Interviewer: The target is molybdenum cofactor biosynthesis protein MoaE from Desulfurococcaceae: MKSFYYLQLPVVNVVVETRIATEAVDVNSIISKLTESSREGCGALVMFMGFVKGVVEGNEVRSLTYEAYESLAVKVMNDIANDLLKTFKVRDLIIIHRVGKLKPRDPTIYIFVTAPEREEAFKAAQLALERVKHEVPIFKLEERSDGSYWVVGDRRRIPSSRS

The starting binder is a nanobody, numbered sequentially: QVQLVESGGGLVQAGDSLRVSCAGSGFPFEISPMGWFRQAPGKEREFVASIIPPGHTKYADSVRGRFTISRDNAESMMYLQMNSLKPEDTAVYYCAAKDRPGKSWDTLSEFAYWGQGTQVTVSS

Folding the sequences together gives this model.
Amino acid sequence: MKSFYYLQLPVVNVVVETRIATEAVDVNSIISKLTESSREGCGALVMFMGFVKGVVEGNEVRSLTYEAYESLAVKVMNDIANDLLKTFKVRDLIIIHRVGKLKPRDPTIYIFVTAPEREEAFKAAQLALERVKHEVPIFKLEERSDGSYWVVGDRRRIPSSRS
Amino acid sequence: QVQLVESGGGLVQAGDSLRVSCAGSGFPFEISPMGWFRQAPGKEREFVASIIPPGHTKYADSVRGRFTISRDNAESMMYLQMNSLKPEDTAVYYCAAKDRPGKSWDTLSEFAYWGQGTQVTVSS
């Protein structure tokens, strides 16, 4: 009887999306789409958005340039997403990382997770961010008022010697 | 000043193992894509293996499964473990590093810094 009902109902498809983007995304549009999962028993959405800092170590940040080995980056992000879907009771998972020259306040990374329960959504979102930071071949060059720096992890900066 | 210094080459017999090393200085080692290339007498320099932060590796088909590239960021060292060596592996092995992330990680022209090489000779 249940299979008969579900064969006739519109299906809200699971969204698993990992990609590199040059432009900011329409966050409200993504949220609106993902909350359709309410029909499938979801009641939580967690979003993380990173954005470019304006000041680092007392110096003005002028830009943060992201470069990636894009095909490999997308593959690694997709592997992360699939692993998290196996590990946590979550439904939808989106990871979008920007590339190009970004300015202070510009978004850099977006992570969206939906789940029936908020605890699983938070855990998956947190681990997604940690794994992207440590596993995805994305490189960032920070241009400050005092020079240019390669950013390693969250806090370590190495002066650029390319000029 | 950028320096890449290879060591560990030598003469071995077919089937033996050998590890070559590369010491890097004068550039941001930790975030630099690096690789091994080799050149046999009378042939063009060819890709062997590369490693890019945070640890992804790529291998030429001729060495896949036999060679392992690795790096130690704390010591600024890169290694190439070569197992099951064949006479066709005889070459000068070059350490190389890029000065920025690029579009590829196996293209010779994208590597900005080069060592002087270490000879590996595999006798039959």

How does it sit?

Designer: Every structure and outcome here is a computed prediction, with no assay behind it. The binder's CDR1 lies against the target's strand residues Trp150 and Val152. CDR2 covers the target's stretch from His134 to Phe139 and reaches helix residues Leu72 and Val76, while CDR3 meets the target's Glu67, Tyr69 and Phe139.

Interviewer: What affinity change is expected from Lys103 to Arg, in CDR3?

Designer: None to speak of is predicted. Both side chains are positive and only graze the target's Tyr69. The parent sequence, the best design so far, stays.

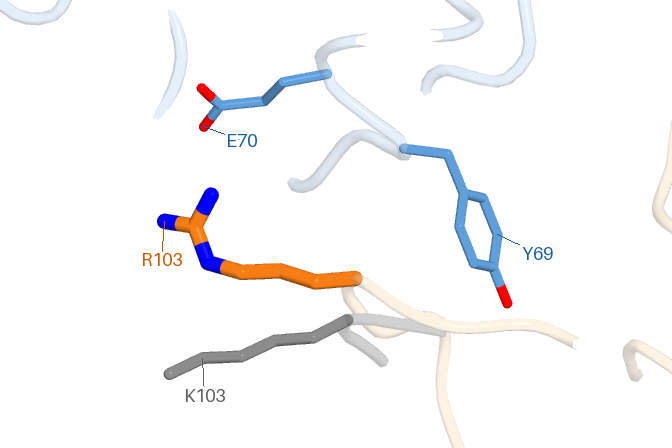
Lys103 to Arg near Tyr69 and Glu70, with the old side chain gray, the new one orange and target residues blue. Here and below, any dashes link polar atoms that lie close in one sampled model; only those that persist from model to model count as bonds in the text.

Interviewer: Does pairing Ile52 to Leu with His56 to Phe, in CDR2, damage binding?

Designer: It does; predicted binding suffers badly. Leu52 keeps the target's Tyr69 and adds Pro137, but Phe56 cannot make histidine's hydrogen bond to the target's Glu135 backbone. The binder's Pro54 also loses His134, and Lys98 its hydrogen bond to Tyr69. The missing polar anchors may matter, though neither swap is isolated.

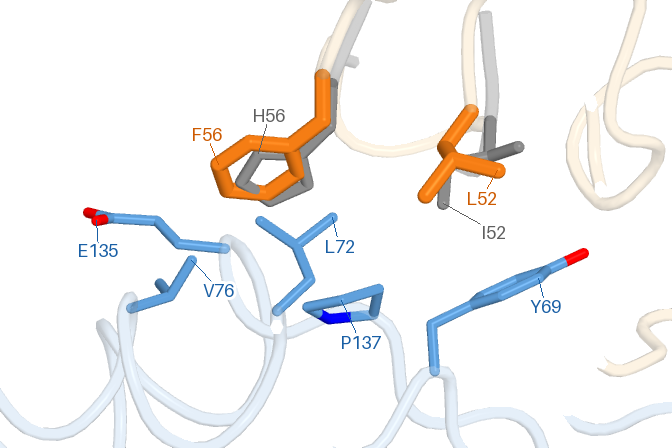
Ile52 to Leu and His56 to Phe, with target Tyr69, Leu72, Val76, Glu135 and Pro137.

Interviewer: Weaker or stronger with Arg100 to Pro, in CDR3?

Designer: Stronger, in the prediction. Arginine forms a salt bridge with the target's Glu67 but sits near its like-charged Arg162. Proline instead rests against the target's Phe139 and Trp150. Nonpolar packing and relief from repulsion probably outweigh the lost bridge. This becomes the parent sequence.

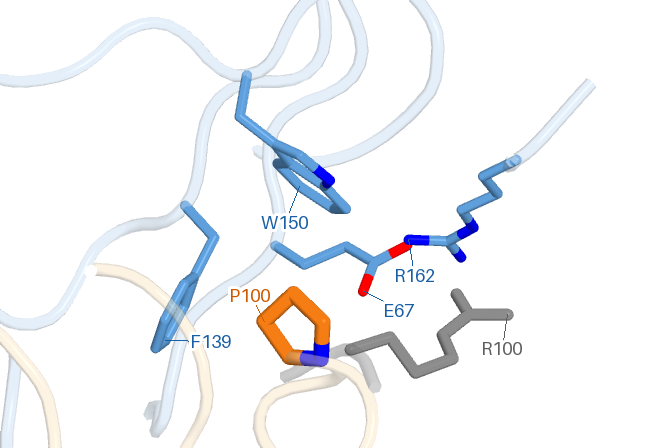
Arg100 to Pro, with target Glu67, Phe139, Trp150 and Arg162.

Interviewer: What is expected from Gly102 to Leu, in the same loop?

Designer: A decrease in predicted affinity. Glycine only skims target residues 67 to 69. Leucine packs against Tyr69 and hydrogen-bonds to it through the backbone, but the binder's Trp105 loses that tyrosine. Perhaps the loop needs glycine's small size or flexibility.

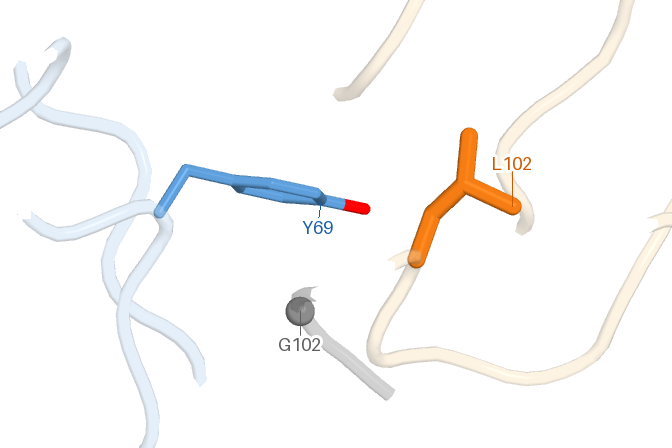
Gly102 to Leu beside target Tyr69, with the old binder laid onto the new pose.

Interviewer: Does Pro53 to Ile in CDR2, with Ser104 to Lys in CDR3, hurt binding?

Designer: Yes, severely, by the prediction. In the parent sequence, Pro53 touches the target's Phe139 and Ser104 makes a backbone hydrogen bond to Tyr69. The variant has no reliable placement, so contacts cannot tell us which swap is responsible.

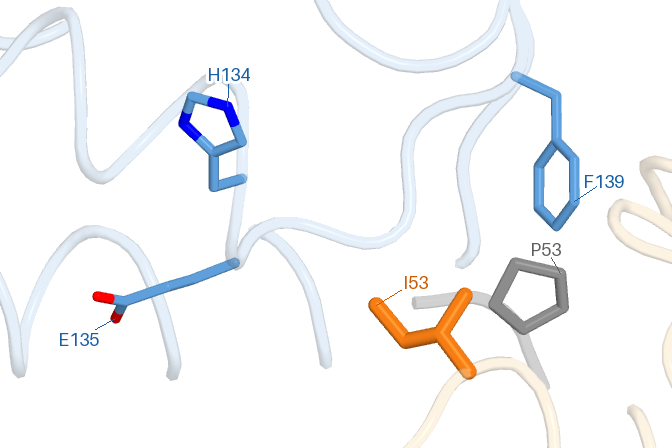
Pro53 to Ile near target His134, Glu135 and Phe139, with the variant laid onto the earlier pose.

Interviewer: Weaker or stronger with Ile52 to Val?

Designer: Neither, as modelled. Valine is one carbon smaller and still packs against the target's Tyr69, so that carbon seems dispensable. The parent sequence keeps isoleucine.

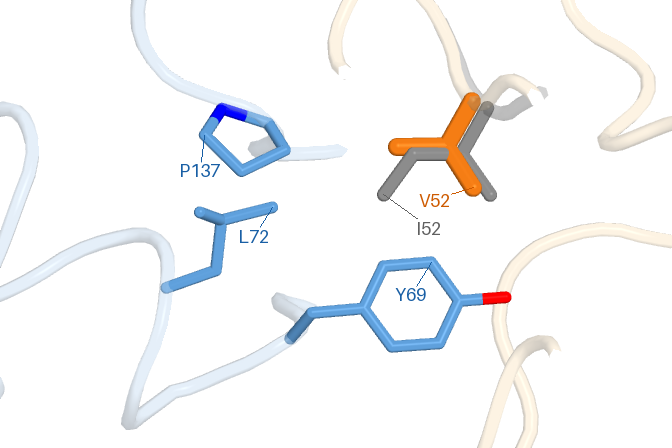
Ile52 to Val, with target Tyr69, Leu72 and Pro137.

Interviewer: How should Ile31 to Arg, in CDR1, change affinity?

Designer: A large decrease is predicted. Arginine retains the target's Trp150 and adds Val152, so lost contact is no explanation. Placing a charge against this hydrophobic patch is probably costly.

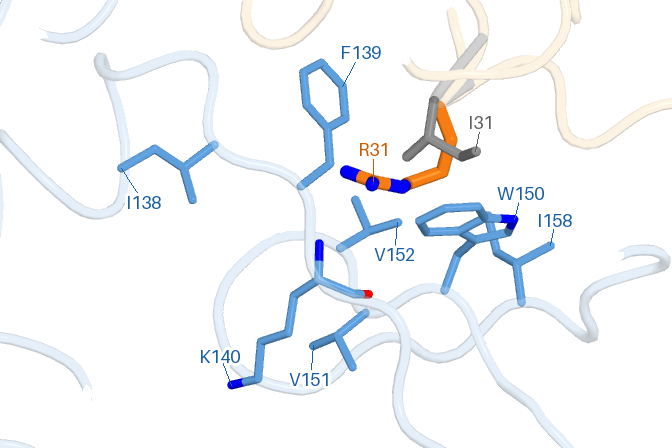
Ile31 to Arg, with target residues including Phe139, Lys140, Trp150 and Val152.

Interviewer: Does Ser104 to Glu damage binding?

Designer: It doesn't; predicted binding is stable. The backbone hydrogen bond to the target's Tyr69 gives way to a glancing contact, suggesting that bond contributes little. Serine stays.

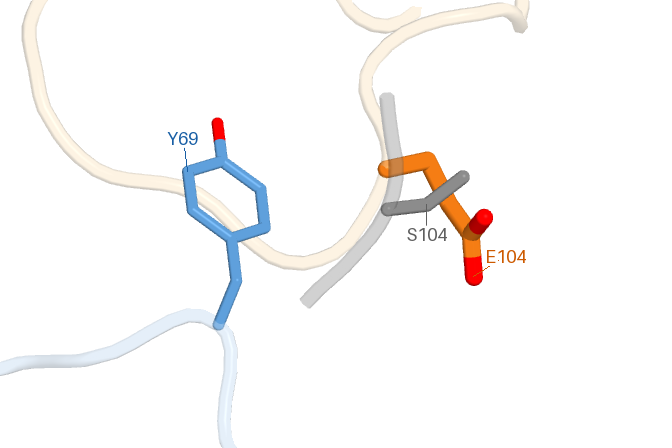
Ser104 to Glu beside target Tyr69.

Interviewer: Weaker or stronger with Gly102 to Tyr plus Trp105 to Leu, both in CDR3?

Designer: Weaker, as computed. Tyr102 gains packing against the target's Tyr69 and Phe139. However, Leu105 keeps only Tyr69 where tryptophan also reaches Leu72, and the binder's Ile52 loses Tyr69. Bulk at 102 may again disturb neighbors, but either swap could be responsible.

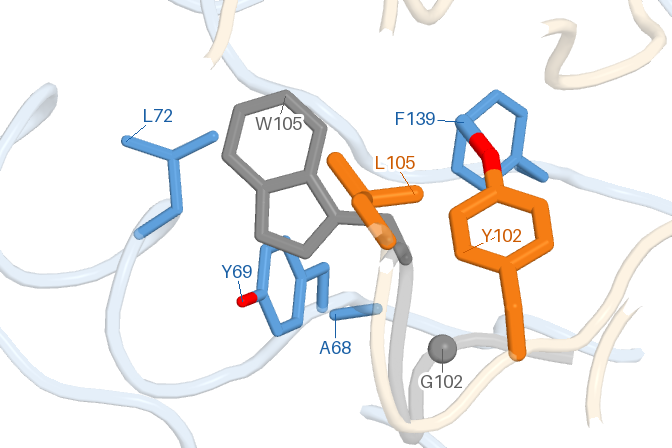
Gly102 to Tyr and Trp105 to Leu, with target Ala68, Tyr69, Leu72 and Phe139.

Interviewer: What change is expected from Pro53 to Thr?

Designer: A steep fall in predicted affinity. Proline packs against the target's Phe139, whereas threonine only brushes it and Pro137. The binder's Ile31 gains Val152, apparently without compensating. A small polar group seems a poor cover for this nonpolar surface.

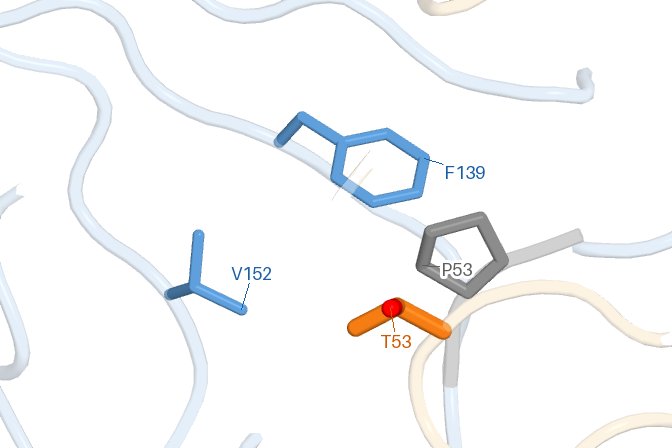
Pro53 to Thr, with target Phe139 and Val152.

Interviewer: Does Pro101 to Ser, in CDR3, harm binding?

Designer: It does; modelled binding suffers. Serine keeps proline's contact with the target's Glu67 and adds a hydrogen bond to Arg162, so the contacts don't explain it. Losing a nonpolar ring may be the cost.

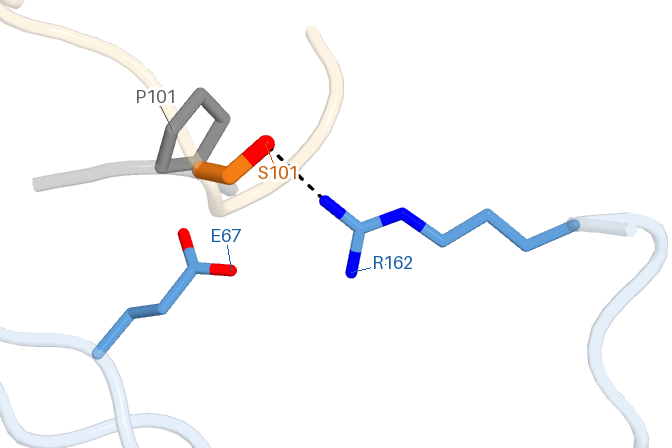
Pro101 to Ser, with target Glu67 and Arg162.

Interviewer: Weaker or stronger with Ile52 to Pro?

Designer: Much weaker, in the prediction. Isoleucine lies against the target's Tyr69, while the proline variant cannot be placed with confidence. Since valine is tolerated, proline's backbone constraint may be distorting CDR2.

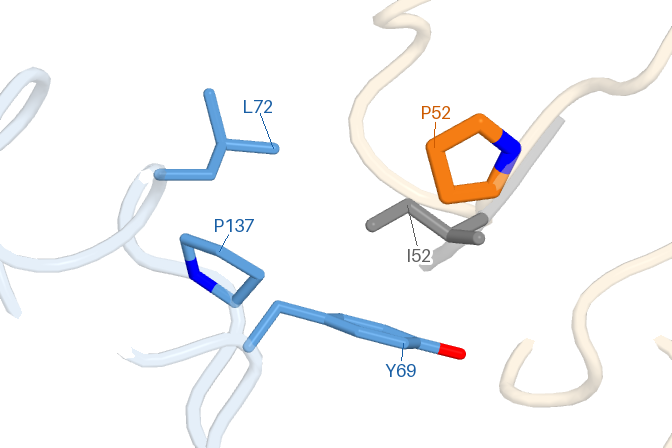
Ile52 to Pro, with target Tyr69, Leu72 and Pro137.

Interviewer: And the expected change with Pro53 to Trp?

Designer: An increase in predicted affinity. Tryptophan keeps the target's Phe139 and extends to Val152. Its broad ring plausibly covers nonpolar surface that proline and threonine leave exposed. This step gives us a new parent sequence.

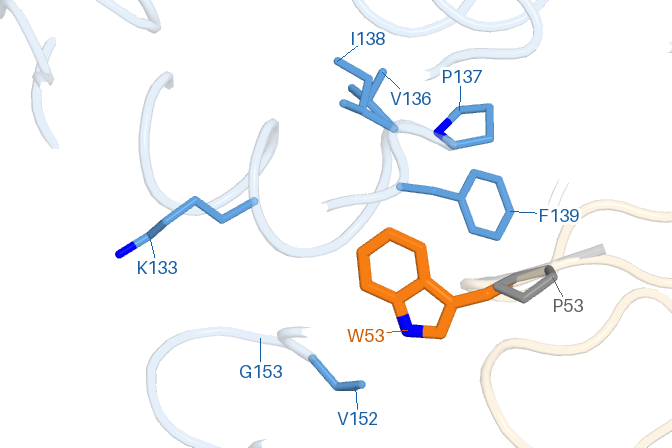
Pro53 to Trp, with target residues including Pro137, Phe139 and Val152.

Interviewer: Does combining Ile31 to Val with Pro101 to Phe damage binding?

Designer: It doesn't; predicted binding improves. Val31 keeps the target's Trp150 but gives up Val152. Phe101 loses proline's contacts with Tyr69, retains Glu67 and Phe139, and adds Thr65, Leu141, Trp150 and Arg162.

Elsewhere on the binder, Trp53 gains His134, Lys98 hydrogen-bonds to Tyr69 and Asp99 forms a salt bridge with Arg162, while Pro54 loses Pro137 and Pro100 its backbone bond to Arg162. The aromatic ring looks well suited to these strands, but neither swap can be credited alone. Both enter the parent sequence.

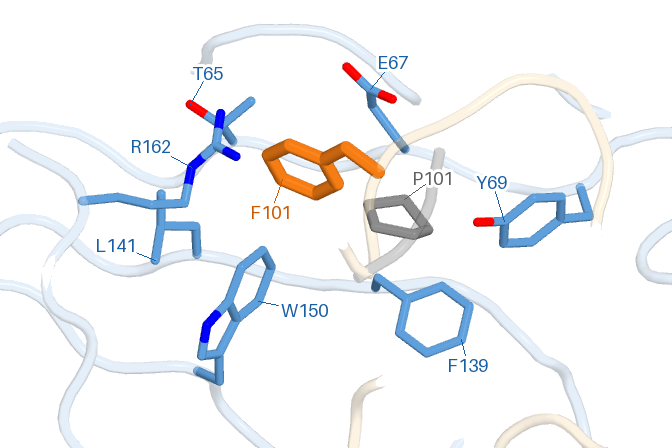
Pro101 to Phe, with target residues including Thr65, Glu67, Phe139, Leu141, Trp150 and Arg162.

Interviewer: Weaker or stronger with Pro54 to Tyr in CDR2 and Asp99 to Gln in CDR3?

Designer: Far weaker, as modelled. Tyr54 keeps the target's His134 and Glu135, adds Val136 and Pro137, and hydrogen-bonds to the backbone of Val136 and Ile138. But neutral Gln99 loses the salt bridge to Arg162, only grazing Tyr69, and the binder's Trp53 loses His134. The lost charge or a reshaped CDR2 could be responsible.

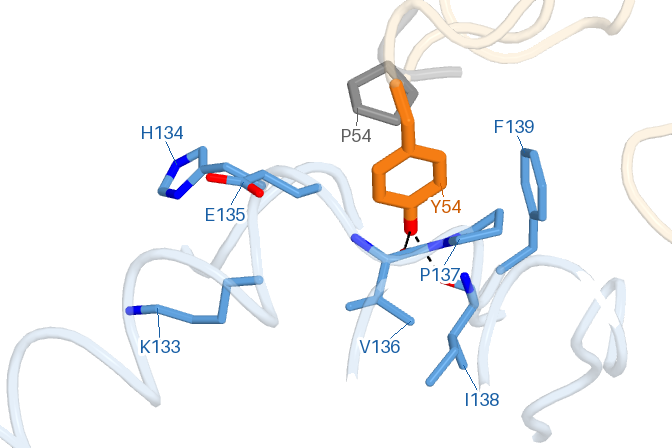
Pro54 to Tyr, with target residues Lys133 through Phe139.

Interviewer: Which design comes out best overall?

Designer: The one carrying Ile31 to Val, Pro53 to Trp, Arg100 to Pro and Pro101 to Phe. It is predicted to bind far better than the start, with a confidently modelled interface: QVQLVESGGGLVQAGDSLRVSCAGSGFPFEVSPMGWFRQAPGKEREFVASIIWPGHTKYADSVRGRFTISRDNAESMMYLQMNSLKPEDTAVYYCAAKDPFGKSWDTLSEFAYWGQGTQVTVSS

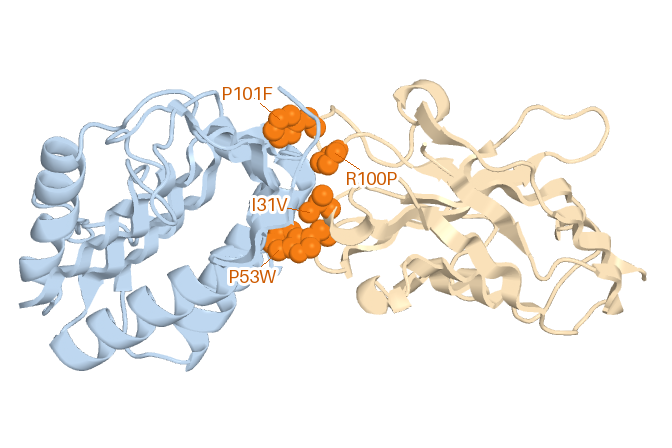
The final complex, with the target pale blue, the binder pale orange and side chains that differ from the start as orange spheres.

Interviewer: What does this target want from a binder?

Designer: The predictions favor nonpolar cover over the target's Phe139, Trp150 and Val152. The binder supplies it with tryptophan at 53, proline at 100, phenylalanine at 101 and a compact hydrophobic residue at 31. Against the target's Tyr69, they favor isoleucine or valine at 52.

Around that core, the best design keeps the binder's Pro54 on His134, Trp105 on Tyr69 and Leu72, and His56 hydrogen-bonded to the Glu135 backbone. It also retains Glu30 paired with Arg156, Asp99 with Arg162 and Lys98 with Tyr69, though none of these positions is tested alone. Positions 103 and 104 tolerate the swaps tried singly.

The predictions argue against arginine at 31 or 100, proline at 52, small polar residues at 53 or 101, and bulk in place of Gly102. Added contacts alone do not ensure better predicted binding, especially when neighbors lose theirs.